# Reading a nanobody interface on a bacterial cupin

A lone tryptophan sits in a strand of the target, a bacterial Cupin 2 conserved barrel domain protein. It shares the binding site with several aliphatic side chains, a loop histidine and a scattering of lysines. All structures and binding effects here are model predictions, so experiments might show something different.

Target sequence: MNIKELHTQEKPVSATSLFKSELGNATAIQILQGEKLKEHITKTPALLICVEGEVIFENEKGIKETLLSGDFVNIEPMVKHWVVGTIESQLILIK

Starting nanobody: QVQLVESGGGMVQPGGSLRLSCAASGFTIEDYDMSWVRRAPGKGPEWVSDIESIDGDTWYADSVKGRFTISRDNAKNTLYLQMNSLKPEDTALYYCARIEYTLGGTYYHWGQGTQVTVSS

Modelled complex:
């Protein structure tokens, strides 16, 4: 099964559970071209992986990373961040 | 025209249960972090629980962990707080809130609150 198939609705940003346990979870995120996962915080450290496409990750501390397929970024807890899809992109968020 | 309307409060004996509802309008509840906060008589606000927008992760104050469950029904645009094993110290006015993070600040939109009273 491909993670793209988990997104059954046409939404600017779609998130669905990929894996969940008592010890951690993984969330599949689809961002359509030109759309933005708006400003948000996480309460724990998180890992964002770009599986397919291209996104720009930014945070309020001035970090700006372009993520291509296979690239990842560590998300600092309690720091505002946002993600823009330059093309339709498939991401995994691990906590 | 953001609006949050809490309901489901009432009087209950210790050990009882209640489910609070928060009907949202003017925005899509799934797009925002949502929170429950309570204010006991003569006290300041106390954070109770959050649900994160993107992945639905839930967080609880230590005083309610294991007894309260936050959830949302995105189709009904409604936030819930299931409260089990209620204690007299849970007596408070319970508010739901929408949390909006921006580079200019963090903004809260509040409902009017619903009263929960736990006593014999």
């Amino acid at each position: 099964m491909n993670i793209k198939e988990l997104h059954t609705q046409e939404k600017p940003v779609s998130a669905t559970s990929l894996f969940k346990s008592e010890l951690g979870n993984a969330t599949a995120i689809q961002i359509l071209q030109g759309e933005k996962l708006k400003e948000h915080i996480t309460k724990t450290p998180a890992l964002l992986i770009c599986v397919e496409g291209e996104v720009i990750f930014e945070n309020e501390k001035g970090i700006k990373e372009t993520l291509l397929s296979g690239d990842f970024v560590n998300i600092e807890p309690m720091v505002k961040h946002w993600v823009v899809g330059t093309i339709e992109s498939q991401l995994i968020l691990i906590k | 025209q953001v609006q949050l309307v809490e309901s489901g409060g009432g009087m209950v004996q210790p050990g009882g249960s209640l489910r609070l509802s928060c009907a949202a309008s003017g925005f899509t509840i799934e797009d925002y972090d949502m929170s429950w906060v309570r204010r006991a008589p003569g006290k300041g606000p106390e954070w109770v629980s959050d649900i994160e927008s993107i992945d639905g992760d839930t967080w609880y104050a230590d005083s309610v962990k294991g007894r309260f469950t936050i959830s949302r029904d995105n189709a009904k645009n409604t936030l819930y707080l299931q409260m089990n094993s209620l204690k007299p110290e849970d007596t408070a006015l319970y508010y739901c809130a929408r949390i909006e993070y921006t580079l200019g600040g963090t903004y809260y939109h509040w409902g009017q609150g619903t009263q929960v009273t736990v006593s014999s």

Numbering runs sequentially along each chain, without an antibody scheme. Each round makes substitutions in the working design, the best binder so far, and is compared with it.

## The three binding loops

Does Thr28 to Asp with Thr102 to Pro make a better or a worse binder?

A better one, by prediction, and both substitutions enter the working design. Position 28 in CDR1 has no steady target contact before or after. In CDR3, Pro102 keeps threonine's backbone hydrogen bond to target Lys80 and may stiffen the loop. Binder Asp31 gains a salt bridge to target Lys11, while Asp33 loses its hydrogen bond to target His40. Neither substitution can be credited alone.

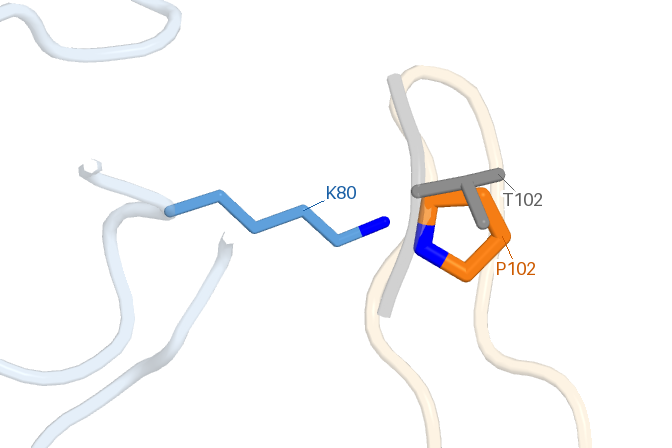
Thr102 to Pro beside target Lys80, with the old side chain gray, the new one orange and target residues blue. These views use one predicted model apiece and draw its polar contacts as dashes; only those that persist from model to model count as bonds in the text.

What consequence do Ile29 to Val, Ser53 to Tyr and Asp57 to Glu have for binding?

Essentially none is predicted, so the working design stays. Binder position 29 still makes no steady contact. In CDR2, Tyr53 rests against target Leu37 and His40, where serine only grazed the histidine. Glu57 keeps the salt bridge to target Lys95 but loses a hydrogen bond to target Asn25. The gains and losses may cancel.

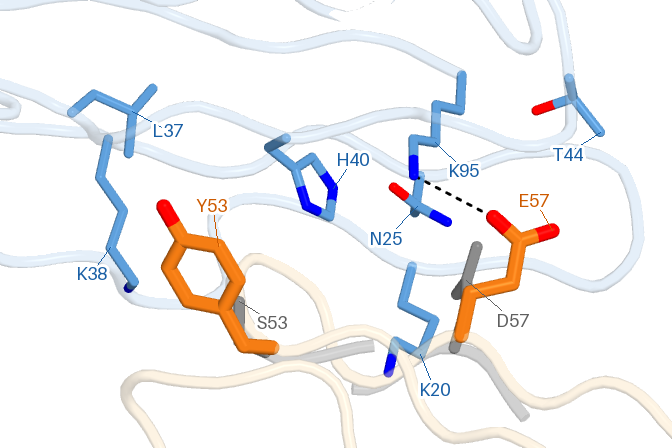
Asp57 to Glu and Ser53 to Tyr, with target Asn25, Leu37, His40 and Lys95.

Suppose you could order a variant with Asp33 to Trp, Pro102 to Tyr and Thr106 to Asp. Would it bind better or worse?

Far worse, the model predicts. Beforehand, Asp33 brushes target His40, while Pro102 bonds through its backbone to target Lys80, which Thr106 only skims. The variant has no reliable pose, so contacts cannot identify the cause.

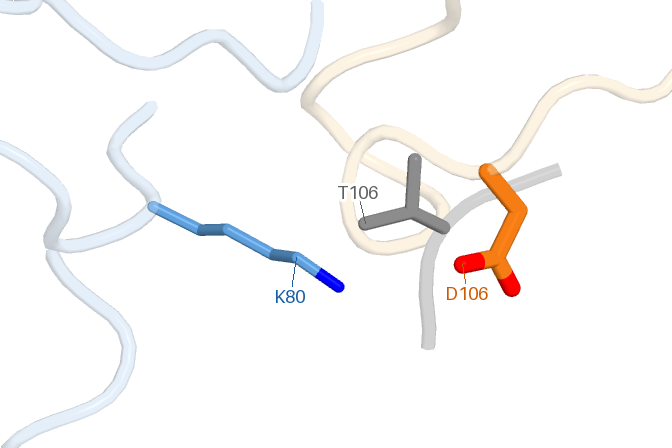
Thr106 to Asp, overlaid on the earlier pose beside target Lys80.

Is it true that Asp31 to Lys, Leu103 to Ile and Gly105 to Leu would leave binding unaffected?

No, predicted binding drops sharply, and no dependable pose emerges. In the working design, Asp31 pairs with target Lys11, Leu103 lies against target Trp82, and the Gly105 backbone bonds to target Lys80. Placing one lysine opposite another could cause repulsion, though either CDR3 substitution may also contribute.

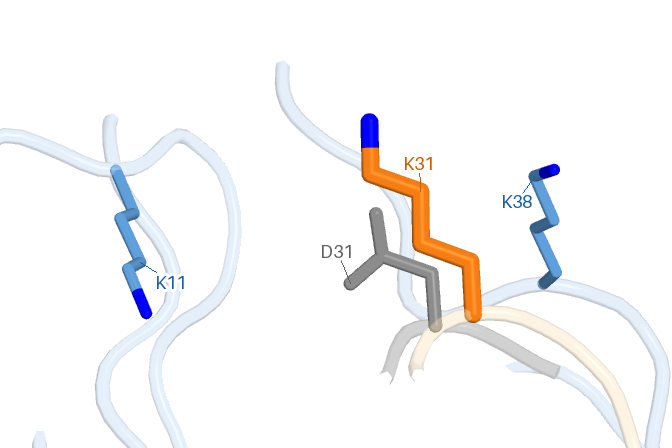
Asp31 to Lys, with target Lys11 and Lys38.

Would a variant with Asp55 to His and Tyr101 to Thr be preferred for engaging the target?

No, the working design is expected to bind far better. Its Asp55 forms a salt bridge with target Lys95, and Tyr101 nestles against target His40, Ile41 and Lys80. The variant cannot be placed confidently, but giving up both a negative charge and a broad ring is plausibly costly.

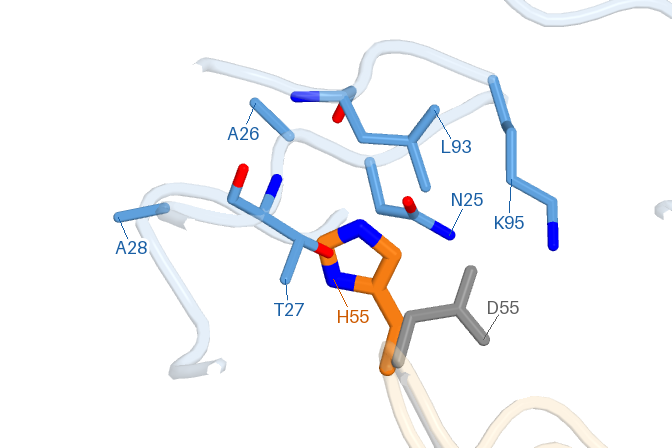
Asp55 to His, overlaid on the earlier pose near target Thr27, Leu93 and Lys95.

Do Tyr32 to Asp, Tyr101 to Lys and Gly105 to Glu make the binder better or worse?

Much worse in the model. Tyr32 loses the ring that leans on target Lys38, Tyr101 loses the one against target His40, Ile41 and Lys80, and Gly105 gains a side chain near that last lysine. Charged groups may replace aromatic packing poorly, although the new contacts are uncertain.

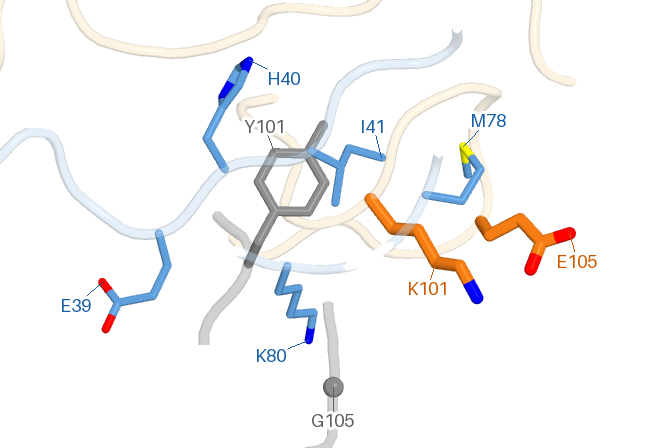
Tyr101 to Lys and Gly105 to Glu, overlaid on the earlier pose near target His40, Ile41 and Lys80.

## Around the target's His40 loop

What does Asp33 to Trp alone do to binding?

Predicted binding becomes far weaker. The small CDR1 aspartate makes only glancing contact with target His40, and the tryptophan variant yields no trustworthy pose. Perhaps the bulky indole cannot be accommodated as this design sits on the target.

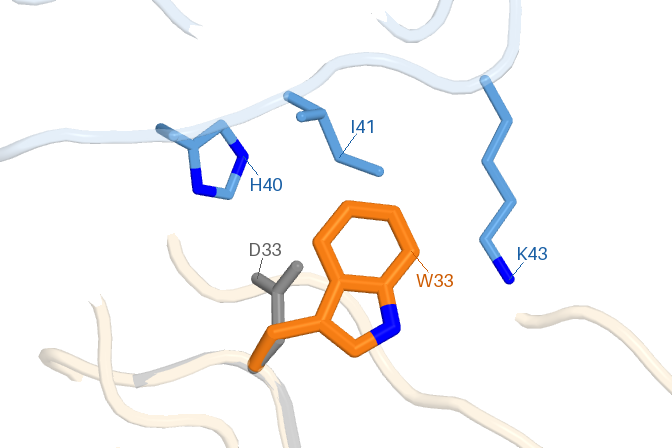
Asp33 to Trp, overlaid on the earlier pose near target His40, Ile41 and Lys43.

If you ordered Asp55 to Tyr with Trp59 to Gln, should you expect better or worse binding?

Worse; computed binding drops. Tyr55 touches a broad patch and hydrogen bonds to target His40 and His81, but gives up the salt bridge to target Lys95. Gln59 keeps tryptophan's contact with target Lys43 and loses that with target Thr44. The added contacts apparently do not repay the lost charge pair and indole surface.

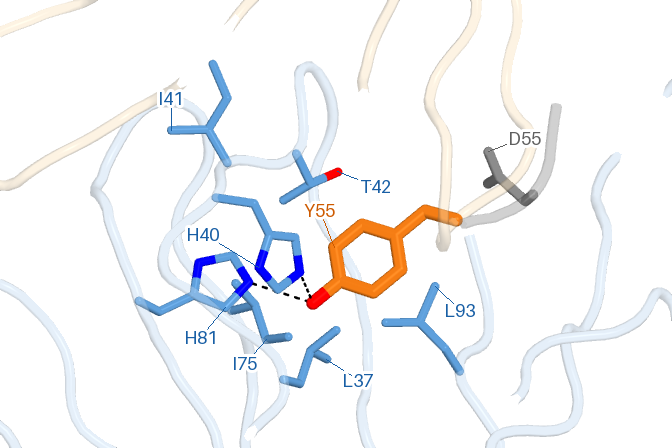
Asp55 to Tyr, with target His40, Ile41, Thr42, His81 and Leu93.

Is it true that Ser53 to Leu would leave binding unaffected?

Yes, it is essentially unchanged in the prediction, and the working design stays. Leucine settles against target His40, which serine hardly reached, but binder Ile54 loses its own contact with that histidine. One contact may simply replace another.

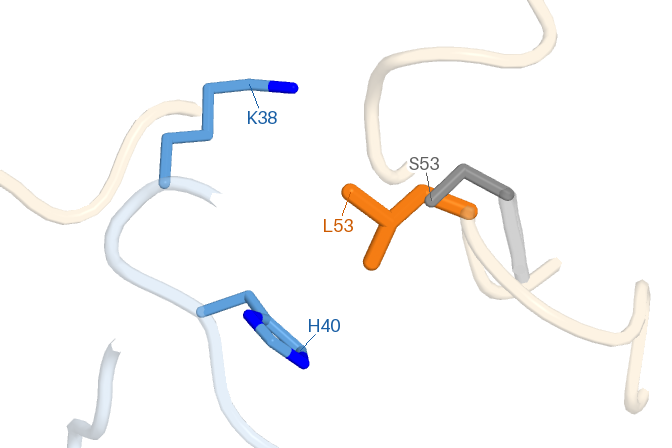
Ser53 to Leu, with target Lys38 and His40.

## CDR1 and target Lys11

Would Glu30 to Tyr with Gly105 to Tyr be preferred over the working design?

No, the working design is predicted to bind better. Tyr30 finds no steady partner, and the salt bridges from binder positions 30 and 31 to target Lys11 both disappear. Tyr105 retains the backbone bond to target Lys80. Lost charge pairing is a plausible cause, though this round does not isolate it.

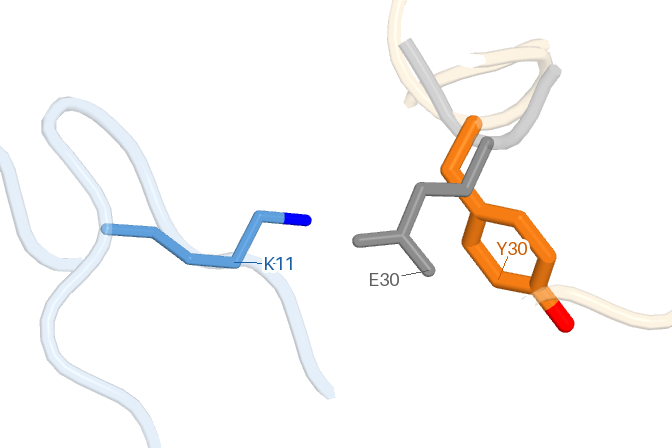
Glu30 to Tyr beside target Lys11.

Does Asp31 to Ile give a better or a worse binder?

A worse one, as modelled. Aspartate provides a salt bridge to target Lys11 and a backbone hydrogen bond to target Lys38, whereas isoleucine merely grazes target Val13 and Lys38. In this setting, such light contact seems a poor exchange for the polar bonds.

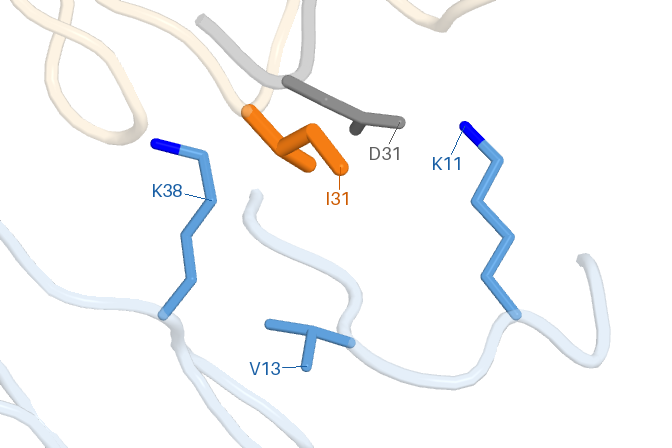
Asp31 to Ile, with target Lys11, Val13 and Lys38.

What consequence do Glu30 to Asp, Asp31 to Ile and Ser53 to Leu have together?

Predicted binding becomes stronger, and all three are carried forward. The shorter Asp30 keeps the bridge to target Lys11, Ile31 again surrenders its polar bonds, and Leu53 meets target His40. New hydrogen bonds join binder Tyr32 to target Lys38 and binder Glu52 to the backbone of target Lys43. Since Ile31 alone is unfavorable and Leu53 alone is neutral, the gain may come from Asp30 or from the combination.

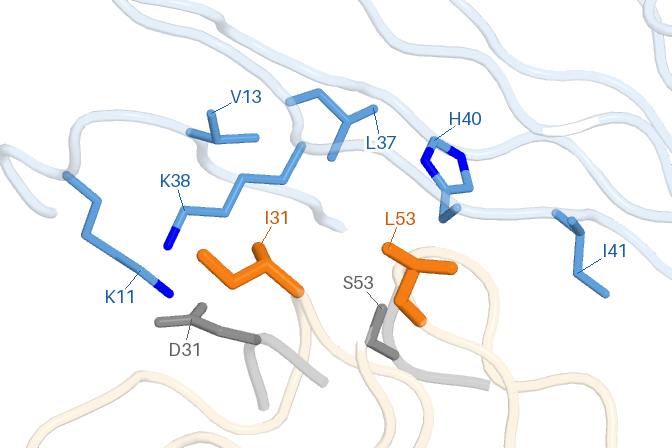
Asp31 to Ile and Ser53 to Leu, with target Lys11, Val13, Lys38 and His40.

## The barrel strands and neighboring loops

You are weighing an order for Ile54 to Phe with Asp55 to Leu. Does it bind better or worse?

Far worse by prediction, with no credible pose. Ile54 fits among target Ala15, Thr27, Ile29 and Leu37, and Asp55 pairs with target Lys95. Phenylalanine may crowd that strand surface, and leucine cannot form the salt bridge.

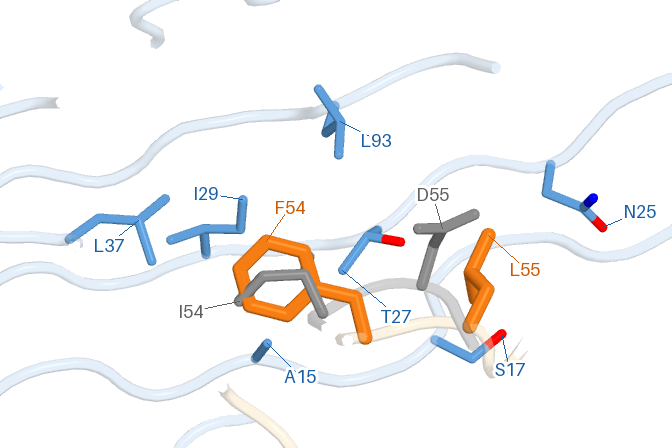
Ile54 to Phe and Asp55 to Leu, with target Ala15, Thr27, Ile29, Leu37 and Leu93.

Is it true that Asp33 to Trp would leave the present working design's binding unaffected?

No, predicted binding rises, and the substitution is kept. Where aspartate only brushed target Ile41, tryptophan hydrogen bonds to its backbone and lies against target Lys43. Binder Ile54 also reaches target Leu93, although the Asp30 salt bridge and the recent Tyr32 and Glu52 hydrogen bonds vanish. The same substitution fared very badly earlier, so the changes at binder positions 30, 31 and 53 presumably allow a fit that suits the indole.

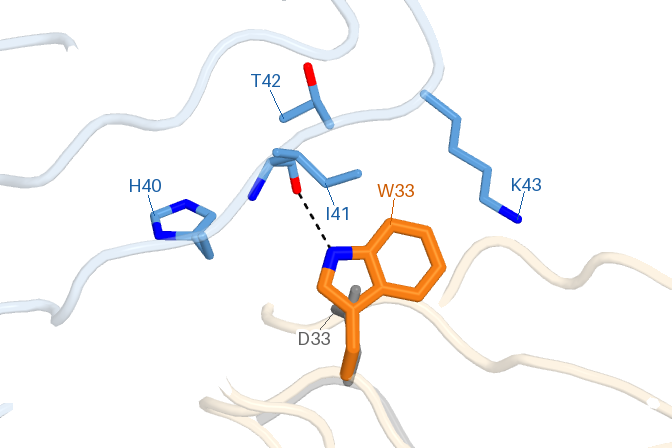
Asp33 to Trp, with target His40, Ile41, Thr42 and Lys43.

Would the Tyr101 to Phe variant be preferred for engaging the target?

No, neither is predicted to bind better, so tyrosine stays. Both rings contact target His40, Ile41 and Lys80, suggesting that the hydroxyl adds little. The binder's Asp30 salt bridge and Glu52 hydrogen bond return without evident benefit.

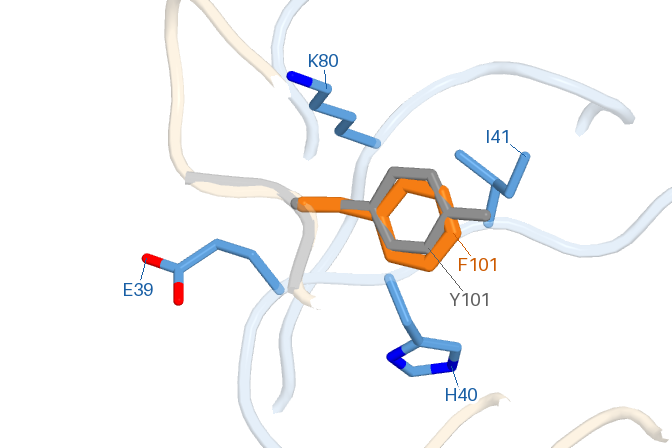
Tyr101 to Phe, with target Glu39, His40, Ile41 and Lys80.

Do Leu53 to Tyr and Thr106 to Asp make a better or a worse binder?

A far worse one in the prediction. Leu53 rests on target His40 and Thr106 skims target Lys80, but the variant has no reliable pose to explain the loss. Tyr53 was tolerated in an earlier background, while Asp106 appears only in poorly performing combinations. Either could be responsible.

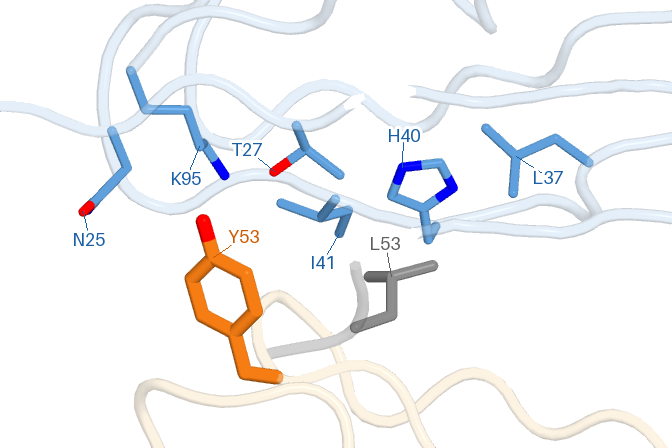
Leu53 to Tyr, with target Leu37, His40, Ile41 and Lys95.

## The whole interface

The best design carries Thr28 to Asp, Glu30 to Asp, Asp31 to Ile, Asp33 to Trp, Ser53 to Leu and Thr102 to Pro. Its interface is confidently modelled, and it is predicted to bind far better than the start.

Final nanobody: QVQLVESGGGMVQPGGSLRLSCAASGFDIDIYWMSWVRRAPGKGPEWVSDIELIDGDTWYADSVKGRFTISRDNAKNTLYLQMNSLKPEDTALYYCARIEYPLGGTYYHWGQGTQVTVSS

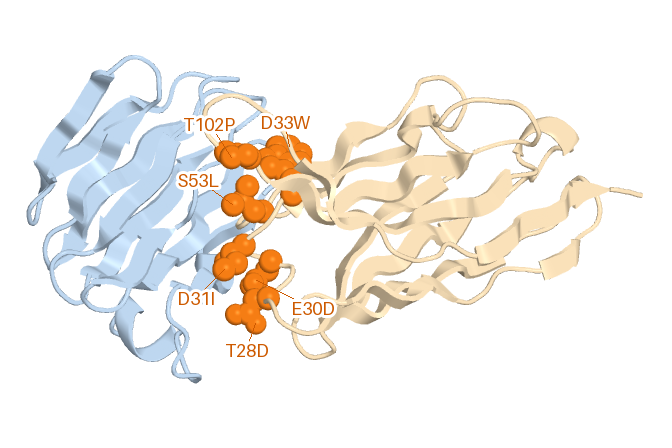
The final complex, with the target pale blue, the binder pale orange and side chains that differ from the start as orange spheres.

The predictions favor a binder that meets the target's lysines with CDR2 acids: Asp50 for target Lys43, and Glu52 and Asp55 for target Lys95. Beside them, aliphatic Ile54 covers the strands, Leu53 meets target His40, and Trp59 lies on target Lys43 and Thr44. In CDR3, the favored arrangement has an aromatic ring at 101, Leu103 against target Trp82, and backbone bonds from Pro102 and Gly105 to target Lys80.

Tryptophan at binder position 33 is favored only in the background containing Asp30, Ile31 and Leu53, so it should not be transplanted alone. The predictions also discourage removing the acid at 55 or the ring at 101, enlarging Ile54, replacing Gly105, and placing lysine at 31 or aspartate at 106, though each of these warnings rests on combined substitutions.